The binder covers a patch of the IrrE N-terminal-like domain-containing protein from Enterococcus where β-strands meet neighboring helices and loops. The surface mixes aromatic and aliphatic side chains with small polar groups and exposed backbone.

Target sequence: MNDYELLVDKFNKELPIKEVSLIENTKDTGYFYRGTIFIEKSLNTIDKKERLYEEYAHYKTSAGIILSQNIIENRKQETLARNYGTELAISFDDLIDSWKLGHTYYWECAEFLGFTPEYVYKAIKHIRERYGTTFIYKNFSFTFITDSCINIQEF

The starting design is a helical minibinder of 66 residues: MNMSEEELREYAKRVFEAYKNMPDFKSFKTEEDLNQFKFIDLSEEESEFILEVMKELFKEYKKENQ

In silico complex, binder last:
Amino acid sequence: MNDYELLVDKFNKELPIKEVSLIENTKDTGYFYRGTIFIEKSLNTIDKKERLYEEYAHYKTSAGIILSQNIIENRKQETLARNYGTELAISFDDLIDSWKLGHTYYWECAEFLGFTPEYVYKAIKHIRERYGTTFIYKNFSFTFITDSCINIQEF
Amino acid sequence: MNMSEEELREYAKRVFEAYKNMPDFKSFKTEEDLNQFKFIDLSEEESEFILEVMKELFKEYKKENQ
Repeated sequence: MNDYELLVDKFNKELPIKEVSLIENTKDTGYFYRGTIFIEKSLNTIDKKERLYEEYAHYKTSAGIILSQNIIENRKQETLARNYGTELAISFDDLIDSWKLGHTYYWECAEFLGFTPEYVYKAIKHIRERYGTTFIYKNFSFTFITDSCINIQEF
Repeated sequence: MNMSEEELREYAKRVFEAYKNMPDFKSFKTEEDLNQFKFIDLSEEESEFILEVMKELFKEYKKENQ
């Protein structure tokens, strides 16, 4: 089973996930609606995995916010869900494992972790926005050199 | 994850020793400058305990290195 199929098996324990043709009727490649996740069936495996994390994050974050009367609130919730999805997909332990193998650039991390470079870039940018330019996780010190480049030191 | 007080003290010592060797350390003038540390995998209570231990270590360090 590939990484996407393993992820589907994991999340199917909580809610149904269906692969359907969405592109012909919408410009979206996935959405969460009435307790079901829908993923565009024509996506490649990596794109399906990334989209599944995003829709699962919508499920988890929408449990407290079902209806919004404000477009700004909707956009904030969409951003929150997307950011939560990247945190689920890429842990600090994953970043440490990639760093230990000598991967210096985010696209090297992406290949190692099984995501697109664009997705890993967004995940790293979110980490900086949420946690700041310097923080400590377990016995590792994380420091942002740039918006998308993290220096990790083991102590 | 909840650590014991002894585990938290040992962790605080390791963090202090590691940070002591970093370039930024020399810019710290008082123990209150240590409040900028963020421990993202620990509870607020655990972080506060660690910071208090580190502040004690900082005071001892400053006495020895006046």

All structures here are modeled, and every effect on binding is a prediction, not a measurement. At the start, binder R14, V15 and A18 in helix 1 gather around target F155, and binder Y11 hydrogen-bonds to the backbone of target K138. The binder loop from F37 to D41 runs along the target strand that carries I136. Each trial applies one or more swaps to the reference, meaning the best design so far, and is judged against it.

Trial 1 is I40Y/D41Y. Binder I40 sits among target F92, Y131, F135 and Y137 and shares a backbone hydrogen bond with I136. Binder D41 lies against target Y137 and K138 and bonds to the K138 backbone. The pair is predicted to impair binding severely. The variant has no reliable placement on the target. Two large rings may crowd the loop, though their effects cannot be separated.

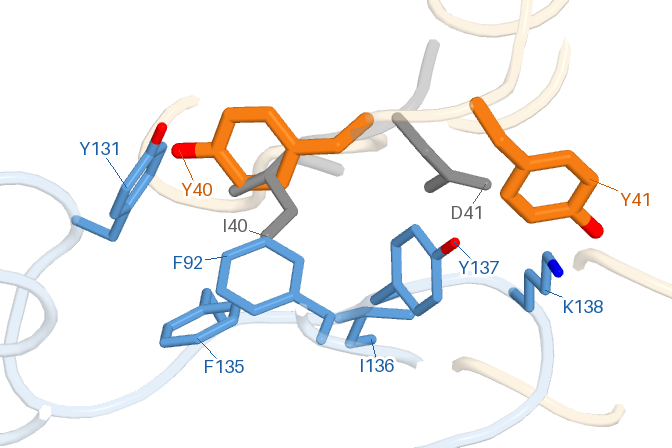
I40Y/D41Y, with old side chains in gray, new ones in orange, and target F92, Y131 and F135 through K138 in blue. Each close-up shows one of several predicted models, with close polar atoms joined by dashes; the text goes by what most predictions agree on, which may be fewer bonds.

Trial 2, D41P/F49Y, changes the aspartate beside target Y137 and K138, along with a helix 4 residue that has no lasting target contact. By the model, this variant is far less likely to bind. No dependable complex emerges. Proline may cost the bond to target K138 or bend the loop, while F49Y could affect the binder's own fold.

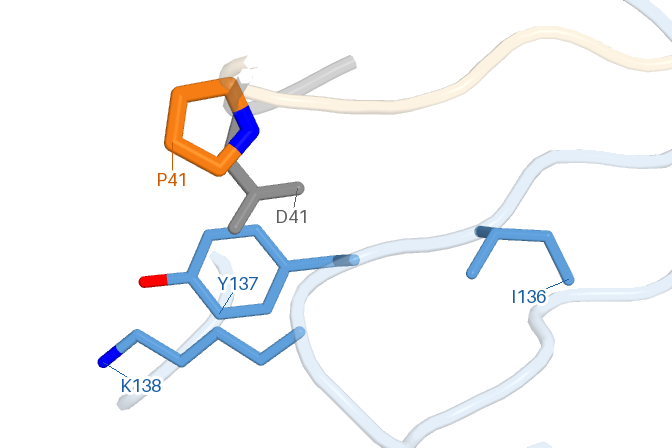
D41P beside target I136, Y137 and K138.

Trial 3 is R14L/D41S. Binder R14 rests on target F155 and hydrogen-bonds to its backbone, much as binder D41 does with target K138. The variant underperforms badly in silico. Its position is too uncertain to assign contacts, but weakening polar anchors on both helix and loop is a plausible cause.

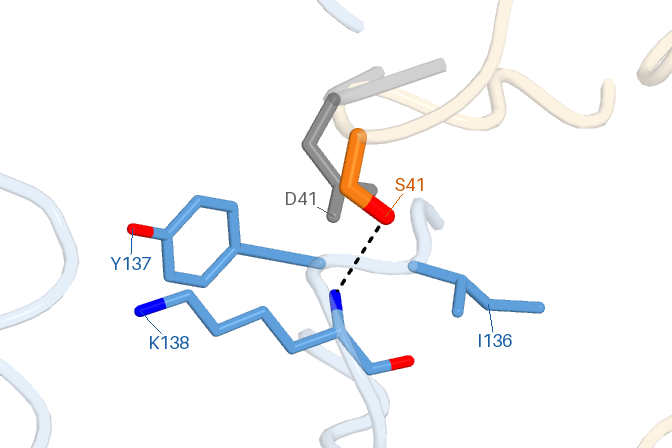
D41S near target I136, Y137 and K138.

Trial 4, Y11D/K38M, replaces two residues that hydrogen-bond to target backbone: Y11 at target K138, and K38 at target Y131. Binder K38 also pairs its main chain with target I136. Predicted binding is greatly impaired, and the model settles on no clear arrangement. Aspartate may be too short to stand in for tyrosine, and methionine lacks lysine's hydrogen-bonding amine.

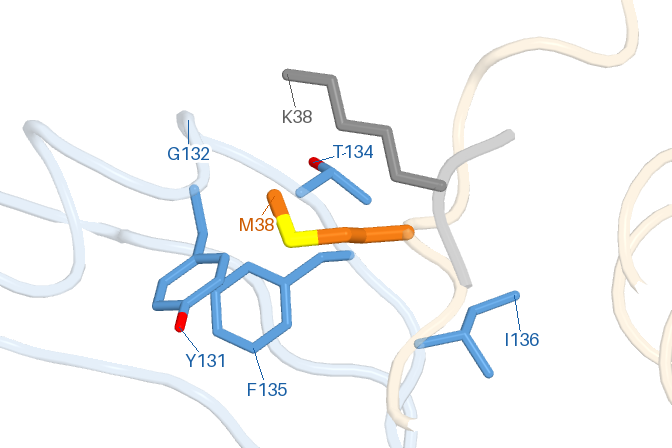
K38M, overlaid on the earlier design's pose, with target Y131, G132, T134, F135 and I136.

Trial 5, A18S, adds a hydroxyl to the small side chain touching target F155. The model rates the variant less likely to bind and cannot place it with confidence. Serine may bring polarity next to the ring without the length to reach a bonding partner.

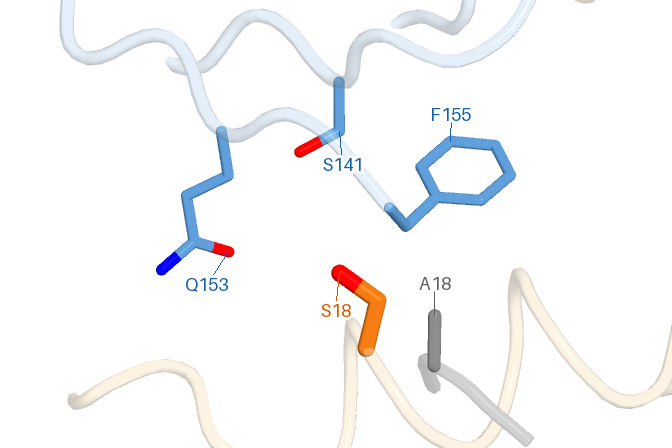
A18S facing target S141, Q153 and F155.

Trial 6 is R14S/F39M, changing the arginine on target F155 and the phenylalanine on target I136. It underperforms the reference in silico. The bound geometry is unresolved, so a loss of packing surface at either site is only a possible explanation.

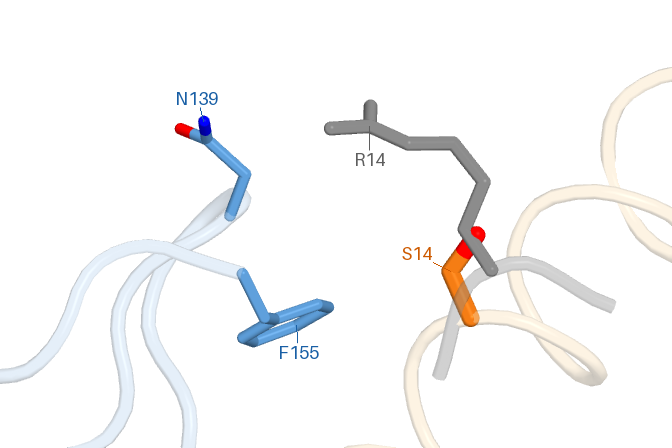
R14S next to target N139 and F155.

Trial 7, A18H/I40P, changes the alanine against target F155 and the isoleucine in the target's aromatic cluster. Together the swaps are predicted to improve binding greatly, and both enter the reference. Binder H18 hydrogen-bonds to target S141 and lies against Q153 and F155. Binder P40 keeps target F92, Y131 and F135 but gives up Y137 and the backbone bond to I136. Target T134 gains a hydrogen bond from binder Y19 and contact with binder F37. Histidine probably offers reach that alanine and serine lack, and proline may stiffen the loop in a suitable shape, but neither can be credited alone.

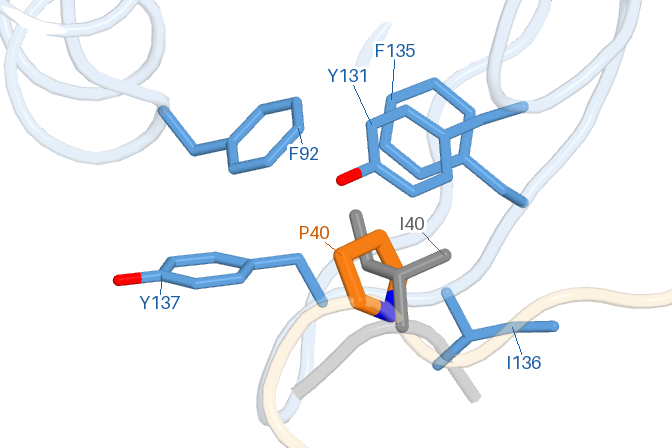
I40P among target F92, Y131, F135, I136 and Y137.

Trial 8 is R14V/K38V. In the new reference, binder R14 still holds target F155, while binder K38 leans on target Y131 and pairs with the I136 backbone. The result is less likely to bind, by the model. Both valines keep their packing partners and the backbone pairing survives, but the hydrogen bond to F155 goes, and binder Y11 stops packing against target K138. Short, branched side chains may cover these surfaces less well than long, flexible ones.

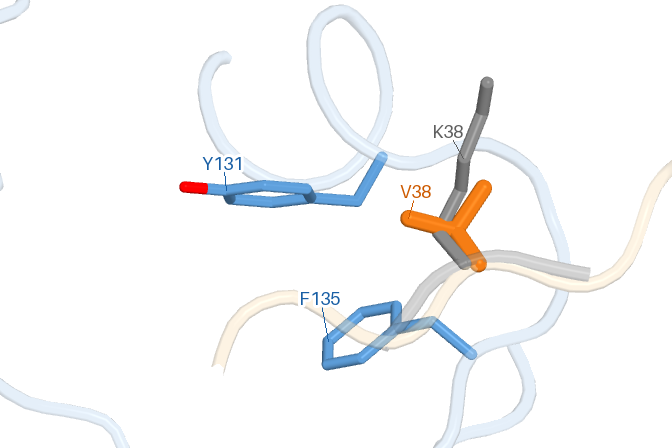
K38V beside target Y131 and F135.

Trial 9, M1S/D24I, alters two residues without consistent target contacts, one at the N-terminus and one in helix 2. This variant outperforms the reference in silico and replaces it. Binder I24 and Y19 now both pack against target T134. Trading a charge for a nonpolar group near that threonine may help, although a contribution from M1S is not excluded.

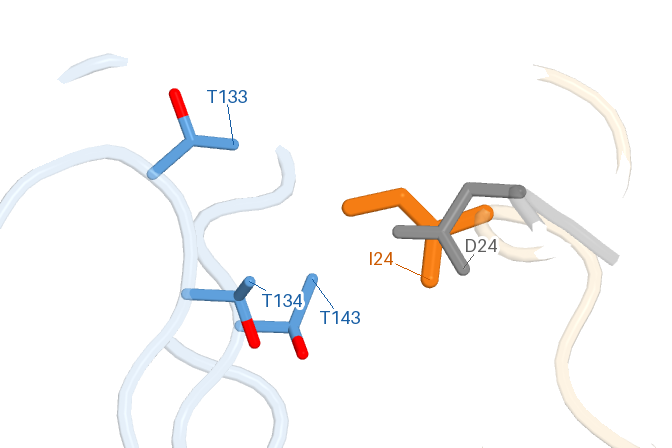
D24I near target T133, T134 and T143.

Trial 10, I50V, trims a helix 4 residue that does not regularly touch the target. Predicted binding is essentially unchanged, and the reference keeps I50. Valine also stays out of the interface, which probably explains the tolerance.

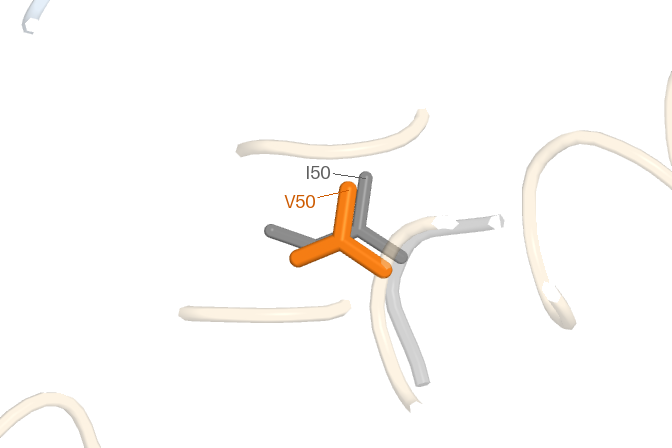
I50V, with no target residue close enough to be shown.

Trial 11 is R14K, at the residue that packs against target F155 and bonds to its backbone. The two designs perform about equally in silico, so R14 stays. Lysine retains the packing without the hydrogen bond, suggesting that this bond is dispensable when a long, positively charged side chain remains.

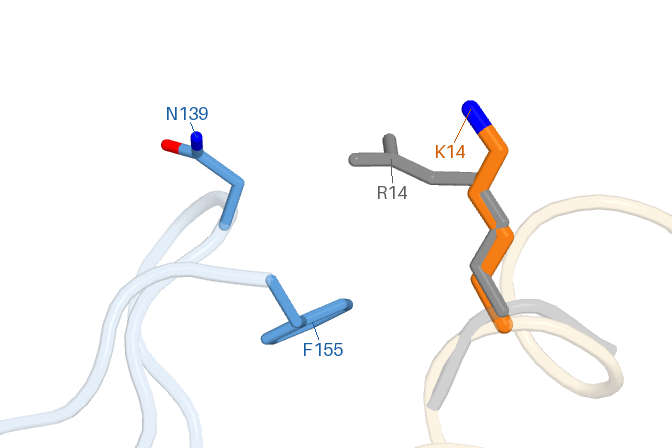
R14K alongside target N139 and F155.

Trial 12, Y19V, removes a helix 1 ring that touches target T134, I136 and S141 and hydrogen-bonds to T134. By the model, the variant is more likely to bind, and it becomes the reference. V19 only grazes target I136, while binder I24 loses its contact with target T134 and binder F37 loses its contact with target I136. These losses do not explain the gain. One possibility is that tyrosine crowds the interface.

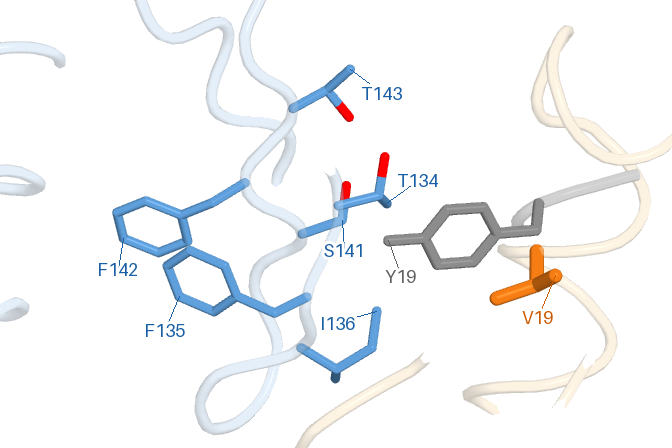
Y19V opposite target T134 through I136 and S141 through T143.

Trial 13, P40F, puts an aromatic ring where proline meets target F92, Y131 and F135. The swap is predicted to impair binding sharply. F40 touches target F92, Y131 and Y137 but not F135. The backbone bond to target I136 returns, as does binder F37's contact with that residue. Proline's compact fit or its restraint of the loop seems to be worth more than these recovered contacts.

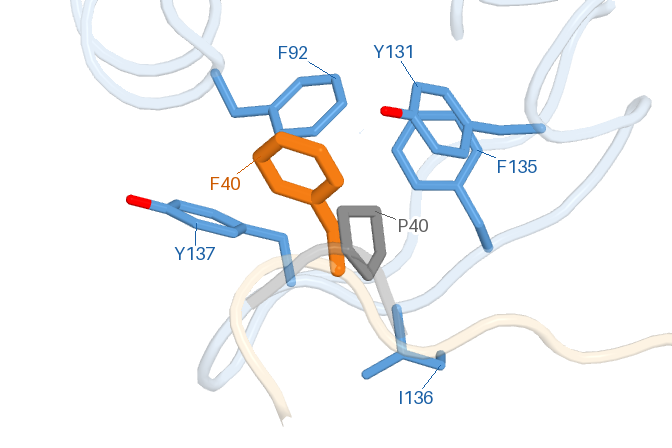
P40F with target F92, Y131, F135, I136 and Y137.

Trial 14 applies R14K to the reference that now carries V19, where the arginine still packs and bonds at target F155. The model finds the variant about as likely to bind, and it is not carried forward. Lysine again keeps only the packing, which supports the reading of trial 11.

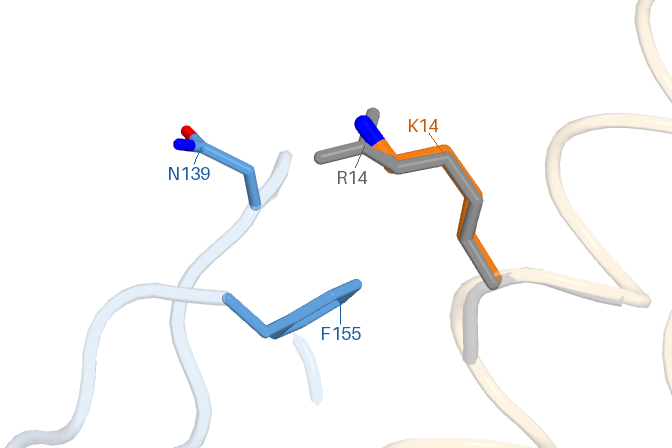
R14K with target N139 and F155 nearby.

Trial 15 is M22Q/K38F. Binder M22, in a loop, rests against target T134, and binder K38 contacts target Y131 and the I136 backbone. In silico, the combination underperforms. Q22 leaves T134 and hydrogen-bonds to target Q153, F38 preserves lysine's contacts, and binder H18 adds packing against target S141. The cost may lie in uncovering T134 or in losing lysine's charge and flexibility.

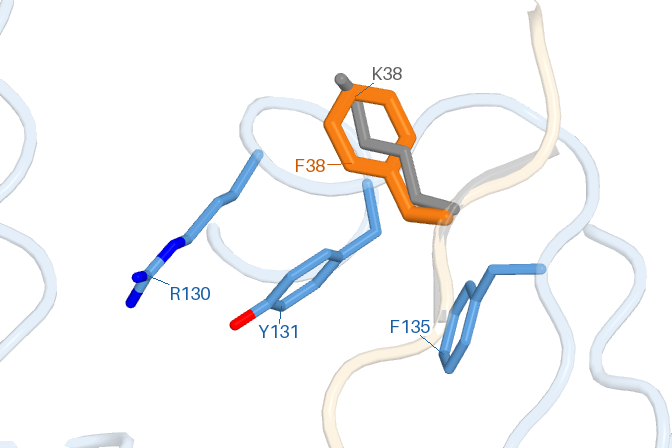
K38F next to target R130, Y131 and F135.

Trial 16, P40W, places the largest side chain at proline's site among target F92, Y131 and F135. The variant is much less likely to bind, according to the model. The binder shifts, and W40 touches only Y131 of those three rings, though it forms the backbone bond to target I136. As with phenylalanine, the site appears to suit a bulky aromatic poorly.

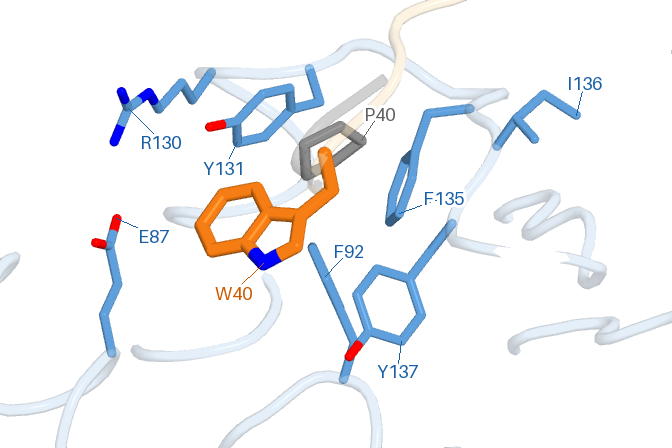
P40W amid target E87, F92, R130, Y131 and F135 through Y137.

Trial 17 is V15P/F37Y. Binder V15 bridges target I136 and F155, and binder F37 lies on target T134. A large impairment of binding is predicted. The binder moves on the target: P15 retains only F155, Y37 touches T134 and I136, and binder Y11 loses its packing against target K138. Proline probably distorts helix 1, since it cannot donate a helical hydrogen bond, but F37Y may also contribute.

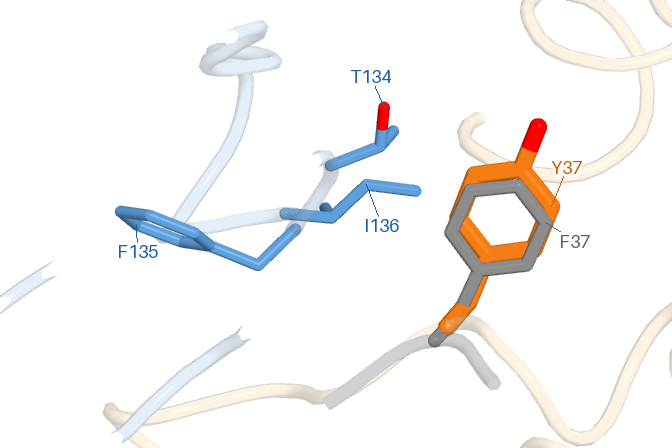
F37Y beside target T134, F135 and I136.

The best design overall comes from trial 12 and carries M1S/A18H/Y19V/D24I/I40P. By the model, it is far more likely to bind than the start, and its interface is predicted with confidence.

Its sequence is: SNMSEEELREYAKRVFEHVKNMPIFKSFKTEEDLNQFKFPDLSEEESEFILEVMKELFKEYKKENQ

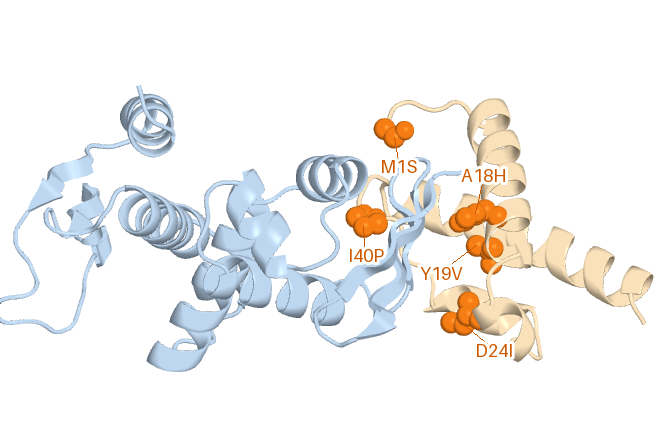
The final complex, with the target in pale blue, the binder in pale orange, and side chains that differ from the start as orange spheres.

The predictions favor a binder that engages this target through both a helix and a loop. On helix 1, Y11 bonds to the backbone of target K138, and nonpolar V15 spans target I136 and F155. Position 14 takes a long, positively charged side chain against F155, with arginine and lysine serving about equally. At position 18 the favored design has histidine, which reaches target S141 while lying against Q153 and F155. At position 19, valine is preferred to tyrosine despite touching less of the target.

In the loop, the favored arrangement has compact P40 against target F92, Y131 and F135. Binder K38 and F39 hold target I136 through backbone pairing and packing respectively, and binder D41 bonds to the backbone of target K138. Nonpolar binder M22 and F37 cover target T134. The evidence for positions 11, 15, 22, 37, 38, 39 and 41 is less direct, because each is changed only alongside another swap.

The predictions argue most clearly against large aromatics at position 40, and also against serine at 18. Paired swaps suggest caution about proline within helix 1 and about replacing binder K38 or D41. On this surface, an added contact or hydrogen bond does not by itself improve predicted binding, and side-chain fit and loop shape appear to matter more.